The target was an AraC-type DNA-binding domain-containing protein from Rivularia sp. PCC 7116: MIAQAEQEMLSSFEKPLTLKQLAQKLGSSSSALSYGFKELFGMSPMRYLKVRRLNALRQRLKASYPEDCTITMLANQFGFWSAGNFARDCKDMFGELPSQLRNTRAISF

The starting binder was an antibody Fv: VH: EVQLQQSGPELVKPGASVKISCKASGYDFTDFYLHWVKQSHGKSLEWVGYTNPGLGATGYNQKFKSKATLTLDNSSRTAYMELRSLTSEDSAVYYCVREDDESGATRLDYWGQGTTLTVSS VL: DIKMTQSPSSMYASLGERVTITCKASQGIGNEVSWFQQKPGKSPKTLIYRASNLLDGVPSRFSGSGSGQDYSLTISSLEYEDMGIYYCLQDYDIDYTFGAGTKLELK

Backbone model:
């Protein structure tokens, strides 16, 4: 069940996905899914999805140039629609703003 | 049922510090952001900052960065706001507010009852 | 900081009247606006998030609209329980800012 849930999450980051929808697709309850994720990953399913989206987006930011696409365009592709909330999430998780993440790709060698 | 229970009213002297608490129940404390909001003179609202219990992160409105310290105790499901070097300008009602960001939008869906702080000489 | 200019600062309206309250942002904010109601002696209550989405339990007479810099909250038919102060908030920027509020009073 949990492995199937993870595969469903990873199939499309852009597409909205609620806990209820995920549970329905797996033939499970929201409670059972939440319990399983907290046991295995230490976090809720929807928080896990957010973490996975942020990590994938970080890789795309590091591989992108401002002249090719905006940070907002990339964020939207990974399901982030508020510029402020996206910046907050990046700073919380990575310690850097989205613009800083794109500018530090040379440092990561 | 989601509840945010704040600590009771405070009457303090200028120059002192105060620590206001916000105890959460009815949901997984680590899944949601908590915000702090100041209301002056029964009307003026200002955003103070937020805490992220899941990652232990905090962020501040620049205006409040030297005034407020936001902390968490995940084991007791409690958020704290410490206000230091109090002046009469800090007299206000302070709210904690839960943010549910599941849909990618900011949903401030539950508000605490408020904590009245009075700073008087 | 993004400034939210809310108008009017106060207004009187009659029961059953259509009421509109506006907020203008100092820049485009991509529909990242919430609306709140506060009754005397109570905590604020969130009505609308992301410009037009009602929270559960909010009466359908409330609606939100707008784009770019200009946003509105509309009460299609005013009821007695709708008296209070209404606020907008932008969460587009990392530093959230509120409008100054609109006090809605019964005529």
């Amino acid at each position: 069940m949990i492995a199937q849930a993870e595969q469903e999450m990873l199939s499309s980051f852009e597409k909205p996905l609620t806990l209820k929808q995920l549970a329905q697709k797996l033939g499970s309850s929201s409670s059972a899914l939440s319990y399983g994720f907290k046991e295995l990953f230490g976090m809720s399913p929807m928080r896990y999805l957010k973490v996975r989206r942020l990590n994938a987006l970080r890789q795309r930011l590091k591989a992108s140039y401002p002249e090719d696409c905006t940070i907002t365009m990339l964020a939207n592709q990974f399901g982030f629609w508020s510029a402020g909330n996206f910046a907050r999430d990046c700073k919380d998780m990575f310690g850097e703003l989205p613009s800083q993440l794109r500018n530090t790709r040379a440092i990561s060698f | 049922e989601v509840q945010l229970q704040q600590s009771g009213p405070e009457l303090v002297k200028p120059g002192a510090s105060v620590k206001i608490s916000c105890k959460a129940s009815g949901y997984d404390f680590t899944d949601f952001y908590l915000h702090w909001v100041k209301q002056s003179h029964g009307k003026s609202l200002e955003w103070v900052g937020y805490t992220n219990p899941g990652l232990g992160a905090t962020g501040y409105n620049q205006k409040f960065k030297s005034k407020a310290t936001l902390t968490l105790d995940n084991s007791s499901r409690t958020a704290y706001m410490e206000l230091r070097s109090l002046t009469s300008e800090d007299s206000a009602v302070y709210y904690c507010v839960r943010e549910d960001d599941e849909s990618g939008a900011t949903r401030l869906d539950y508000w605490g009852q408020g904590t009245t702080l009075t700073v008087s000489s | 900081d993004i400034k939210m200019t809310q108008s009017p600062s106060s207004m009187y309206a009659s029961l059953g009247e259509r009421v509109t309250i506006t907020c203008k942002a100092s820049q485009g904010i991509g529909n990242e606006v919430s609306w709140f109601q506060q009754k005397p002696g109570k905590s604020p209550k969130t009505l609308i998030y992301r410009a037009s989405n009602l929270l559960d339990g909010v009466p359908s007479r409330f609606s939100g609209s707008g784009s770019g810099q200009d946003y509105s909250l509309t009460i299609s038919s005013l009821e007695y329980e709708d008296m209070g102060i209404y606020y907008c908030l932008q969460d587009y920027d990392i530093d959230y800012t509120f409008g100054a509020g609109t006090k809605l009073e019964l005529k």

The site centred on a helical stretch from Ala83 to Met93, flanked by Trp81 and Ser82 and by the basic Lys38, Arg47 and Lys50. Target residues carry no prefix, while H: and L: mark the binder's heavy and light chains, each numbered sequentially. All structures and binding outcomes here were computed, not measured. Each variant was built on the best design so far, the baseline.

The first variant combined H:Y33T, H:E99G and L:D91H, and was predicted to fall far below the baseline. H:Tyr33 had hydrogen-bonded to Lys50 and Asp89, H:Glu99 had paired with Arg88, and L:Asp91 had held Ser82 through its backbone. No reliable complex emerged, so the new contacts could not be read.

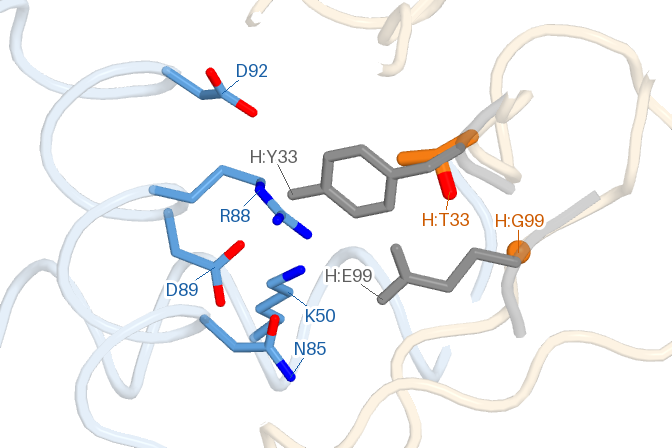
H:Y33T and H:E99G near Lys50, Arg88 and Asp89, with old side chains gray, new ones orange and target residues blue. The close-ups each come from a single predicted structure, whose polar contacts are dashed; the description keeps to bonds found in a majority of the models.

Next came H:D28Q, H:Y50N and H:D101E, which together hurt predicted binding. H:Glu101 reached Arg47 as well as Lys50, but neutral H:Gln28 gave up the Lys38 salt bridge. H:Asn50 lost the tyrosine's packing on Arg88 and Asp92, and both it and H:Asn52 were left without hydrogen bonds to Asp92.

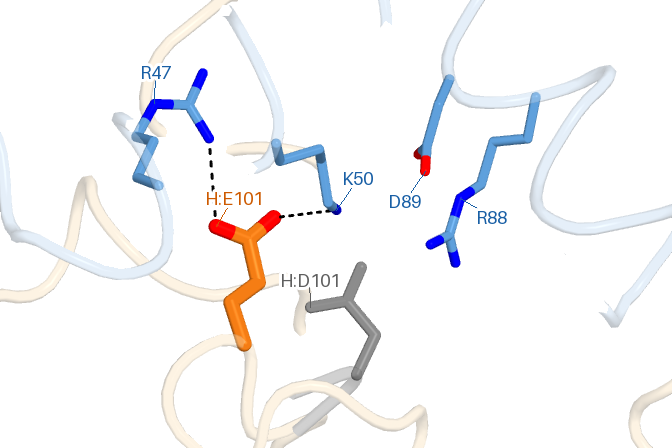
H:D101E beside Arg47 and Lys50.

After H:Y33W and L:Y96E, the binder was expected to hold more loosely than the baseline. The tryptophan still lay against Arg88 but traded hydrogen bonds with Lys50 and Asp89 for one with Asp92. H:Trp33's partner substitution, L:Glu96, made no lasting contact where the tyrosine had bonded to Asn85 and Arg88.

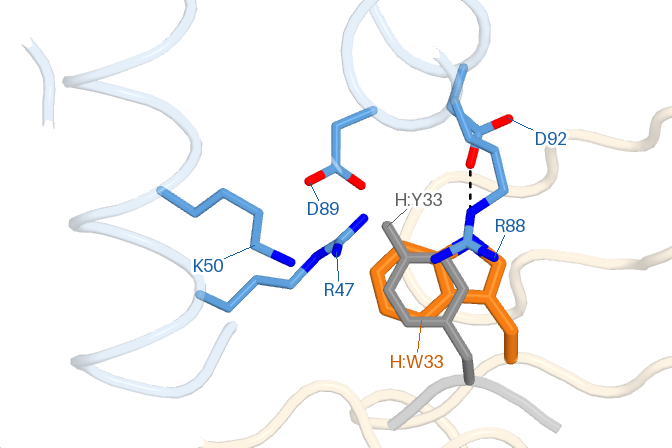
H:Y33W among Lys50, Arg88, Asp89 and Asp92.

Modelling placed H:T106S with L:I94L level with the baseline. Serine kept the threonine's hydrogen bond to Asn85, as its hydroxyl allows. The leucine settled against Arg88 where isoleucine had only grazed Gly84, while H:Asp31 lost its salt bridge to Lys38.

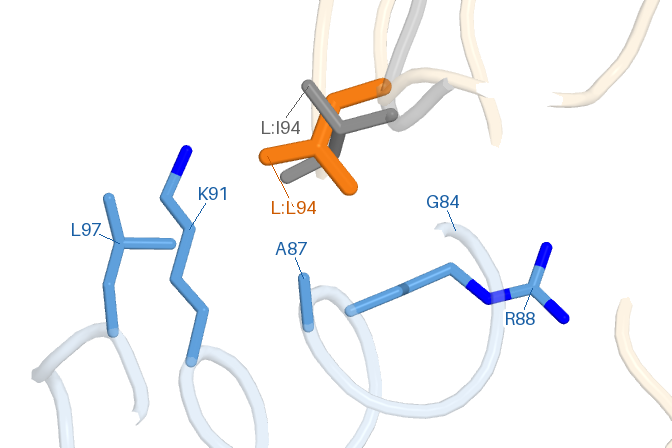
L:I94L near Gly84 and Arg88.

Then came H:Y33K and L:E32D, which left predicted binding about unchanged. The lysine paired with Asp89 and bonded to Asn85, but sat close to the like-charged Lys50. L:Asp32 stayed on Ser82 and added a bond to the Ala83 backbone. The loss of salt bridges from H:Glu99 to Arg88 and H:Asp31 to Lys38 may have offset these gains.

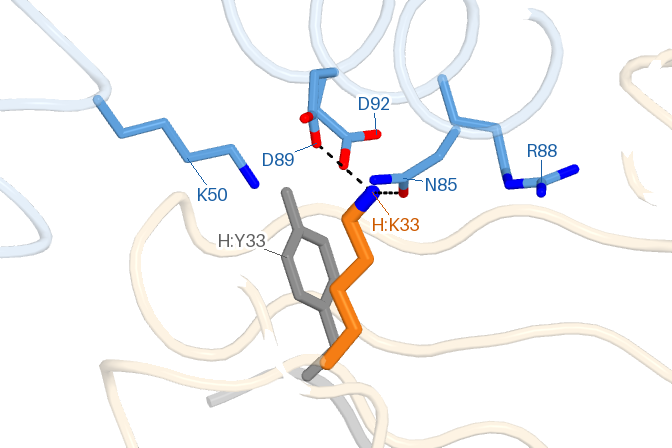
H:Y33K among Lys50, Asn85 and Asp89.

With H:D31S, H:G104Q and L:R50P, the modelled grip loosened. H:Ser31 could not keep the salt bridge to Lys38, and proline lost the long arginine side chain's packing on Trp81. H:Gln104 merely brushed the target, where glycine had made no steady contact.

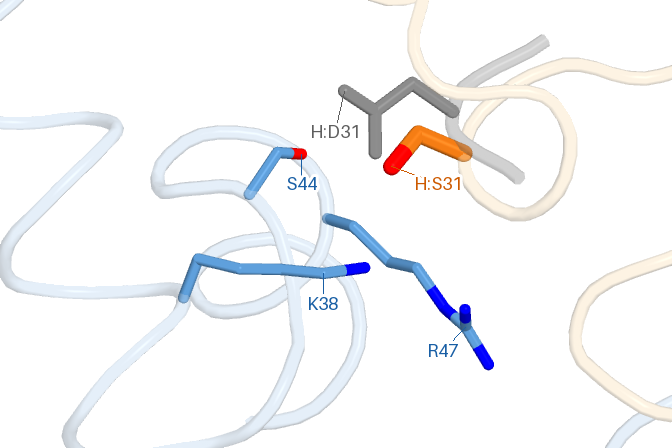
H:D31S near Lys38, Ser44 and Arg47.

The computation put H:N52Y, L:Y92T and L:I94V far below the baseline. H:Asn52 had bonded to Asp92, and L:Tyr92 had rested on Ala83 with its backbone bonded to Gly84, whereas L:Ile94 had been marginal. The variant found no dependable binding position, leaving the cause unresolved.

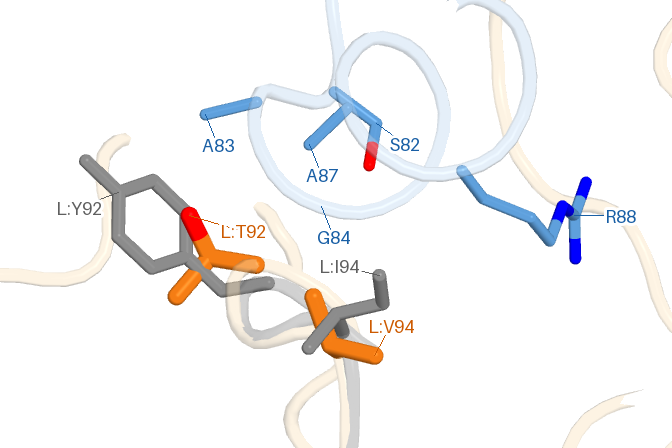
L:Y92T and L:I94V near Ala83, Gly84 and Arg88.

H:L55Y and L:D91L followed, and helped predicted binding. The tyrosine covered Asp92 and Met93 as leucine had, perhaps more fully with its broad ring, and L:Leu91 kept the backbone bond to Ser82. Further packing appeared between H:Asp101 and Lys50, H:Ser103 and Leu17, and L:Tyr92 and Trp81. Both substitutions were carried forward.

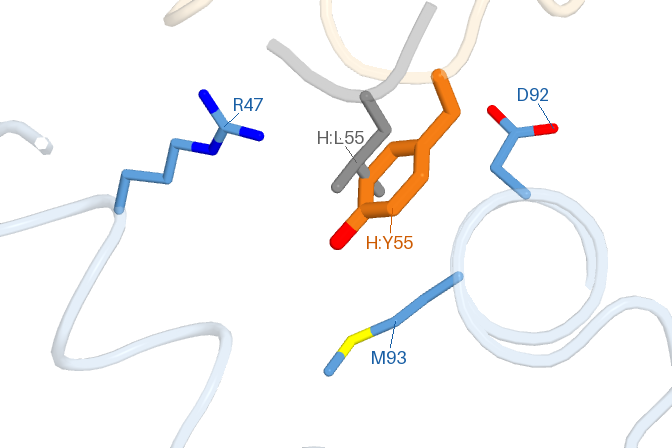
H:L55Y beside Asp92 and Met93.

After H:Y33F, L:R50K and L:Y92N, the predicted hold was far weaker. Phenylalanine stayed against Arg88 but lacked the hydroxyl that had bonded to Asp89 and Asp92 in this baseline. L:Lys50 hardly reached Trp81, and L:Asn92 kept only its backbone bond to Gly84, losing the ring's packing on Trp81 and Ala83.

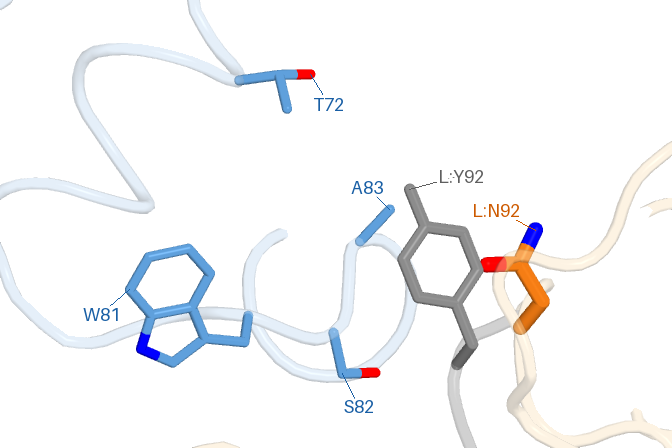
L:Y92N near Trp81, Ser82 and Ala83.

Modelling ranked H:G54W with H:S103A above the baseline. Where glycine had scarcely met Arg47, the indole lay against both Arg47 and Met43, a plausible fit for an aromatic ring. Alanine gave up the serine's packing on Pro16 and Leu17 and its bond to the Leu17 backbone, so the tryptophan seemed the likelier source of the gain. Both were kept.

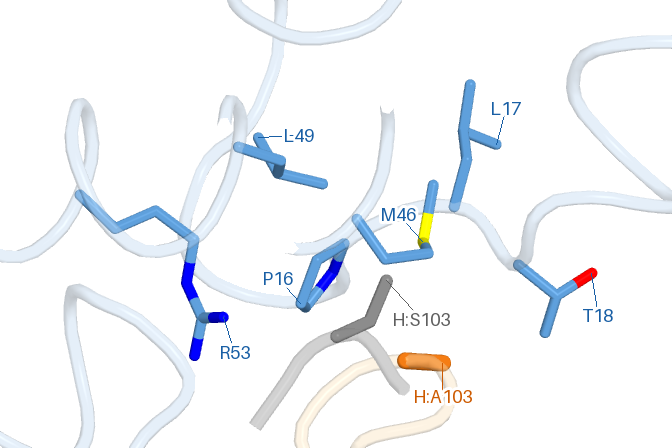
H:S103A near Pro16, Leu17 and Thr18.

H:Y33K and H:T106S were now paired, and they improved predicted binding. Lysine replaced the tyrosine's contacts with Arg88, Asp89 and Asp92 by an Asp89 salt bridge and an Asn85 hydrogen bond, this time without crowding Lys50. H:Ser106 held Asn85 and added a backbone bond to Ser82. Each had appeared earlier in a neutral variant, so context probably mattered. Both entered the baseline.

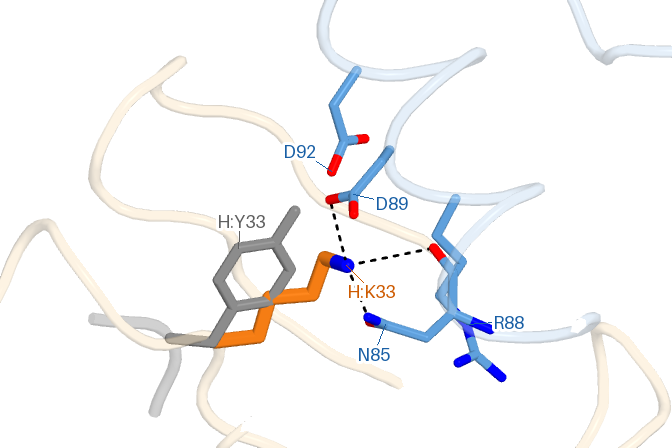
H:Y33K among Asn85, Arg88 and Asp89.

With H:D28E, H:D101S and L:Y96H, the binder was expected to hold far more loosely. H:Glu28 lost the Lys38 salt bridge despite keeping its charge, suggesting that length mattered. H:Ser101 reduced the Lys50 salt bridge to a hydrogen bond and released Asn85. L:His96 still bonded to Arg88 but no longer packed against it.

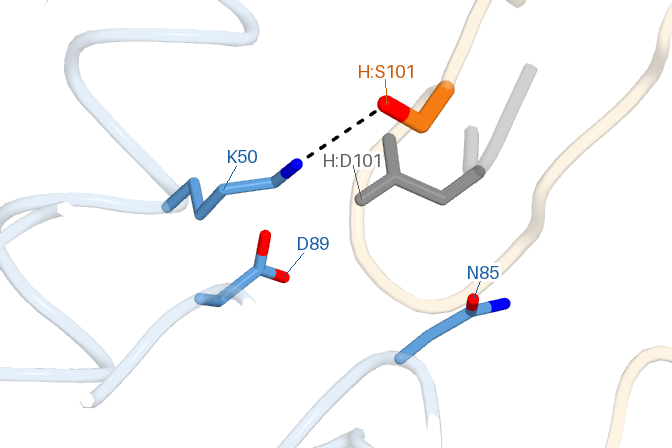
H:D101S near Lys50, Asn85 and Asp89.

The prediction for H:Y55F with L:Y96K was far below the baseline. Phenylalanine preserved the packing on Asp92 and Met93. L:Lys96, however, put a positive charge beside Arg88 where tyrosine had packed and bonded, and H:Lys33 also came close to that arginine. Repulsion was the likely explanation.

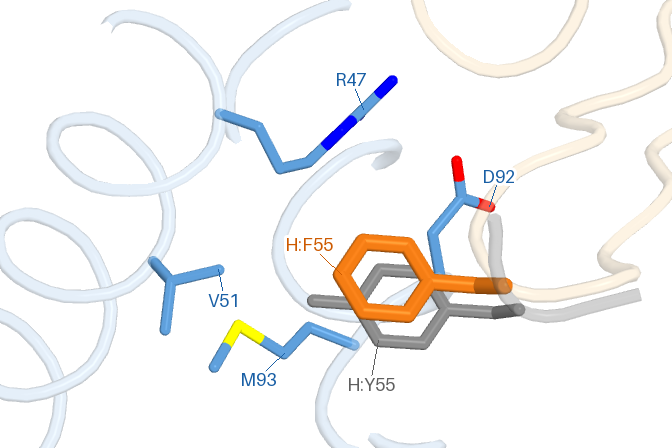
H:Y55F beside Asp92 and Met93.

Next were H:T30S and L:L91D, which made little predicted difference. Both positions kept their backbone bonds, to Arg47 and Gly84 respectively. The restored aspartate formed a salt bridge with Arg88, as did H:Glu99, but H:Ser106 lost its hydrogen bond to Asn85.

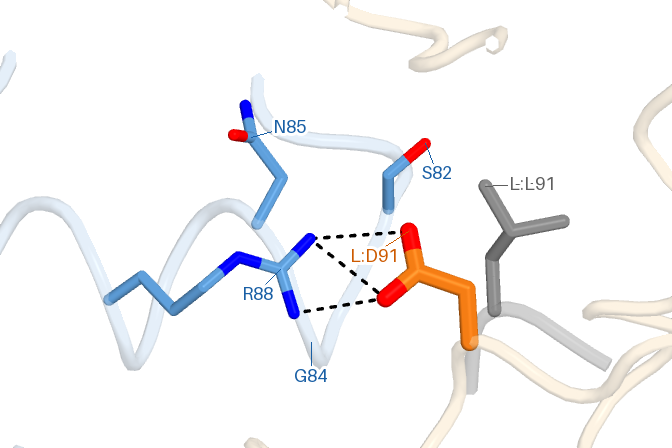
L:L91D near Gly84, Asn85 and Arg88.

After H:G104A and L:R50Q, the computed hold was weaker. H:Gly104 had by now formed backbone bonds with Trp81 and Ser82, and these vanished with alanine, perhaps because the methyl group hindered close approach. Glutamine also lost the arginine's packing on Trp81.

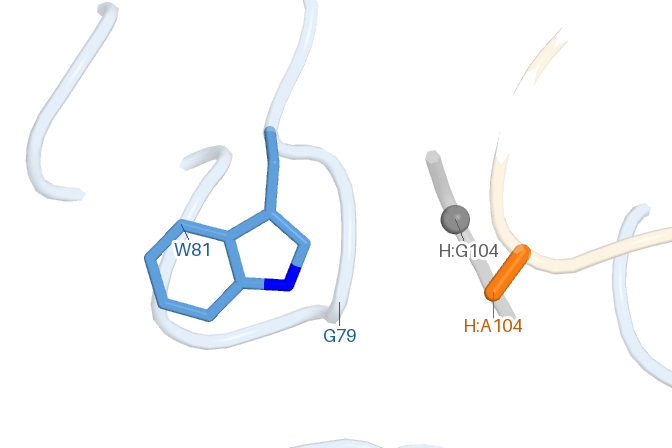
H:G104A near Gly79 and Trp81.

Modelling placed L:E32D, L:L91D and L:Y96M above the baseline. L:Asp32 exchanged hydrogen bonds with Ser82 for one to the Ala83 backbone, and L:Asp91 packed on Gly84 and paired with Arg88. Methionine only grazed Arg88, which gained H:Glu99 and H:His35 as partners. Similar Arg88 contacts had accompanied L:L91D before without benefit, so they did not fully explain the gain. All three were kept.

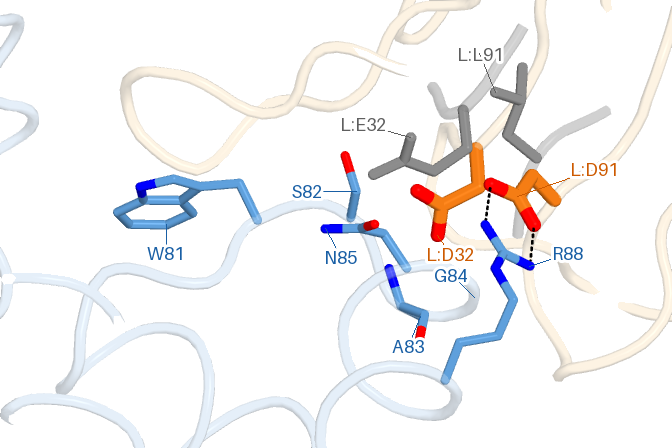
L:E32D and L:L91D near Ser82, Ala83, Gly84 and Arg88.

This was the best design overall, predicted with a confident interface to bind far better than the start: VH: EVQLQQSGPELVKPGASVKISCKASGYDFTDFKLHWVKQSHGKSLEWVGYTNPWYGATGYNQKFKSKATLTLDNSSRTAYMELRSLTSEDSAVYYCVREDDEAGASRLDYWGQGTTLTVSS VL: DIKMTQSPSSMYASLGERVTITCKASQGIGNDVSWFQQKPGKSPKTLIYRASNLLDGVPSRFSGSGSGQDYSLTISSLEYEDMGIYYCLQDYDIDMTFGAGTKLELK

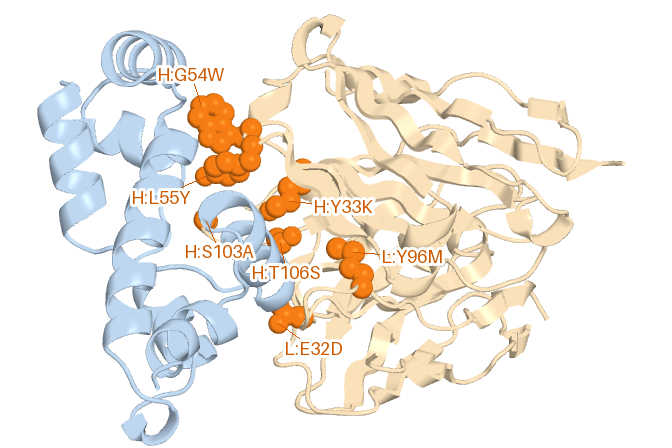
The final complex, with the target pale blue, the binder pale orange and side chains that differ from the start as orange spheres.

The predictions favored charge matching along the central helix: H:Glu99 and L:Asp91 around Arg88, H:Lys33 facing Asp89, and H:Tyr50 and H:Asn52 bonding to Asp92. On the basic flank they favored aspartates at H:28, H:31 and H:101, facing Lys38, Arg47 and Lys50. Aromatic side chains suited H:54 against Met43 and Arg47, H:55 against Asp92 and Met93, and L:92 against Ala83. The Trp81 and Ser82 loop was best met by glycine at H:104, serine at H:106, arginine at L:50 and aspartate at L:32.

The predictions argued against a charged residue or histidine at L:96, where tyrosine and methionine both served, and against threonine, phenylalanine or tryptophan at H:33. They also disfavored enlarging H:Gly104 or replacing L:Arg50 or L:Tyr92. Because every substitution was tested in company, these preferences remained inferences from combinations.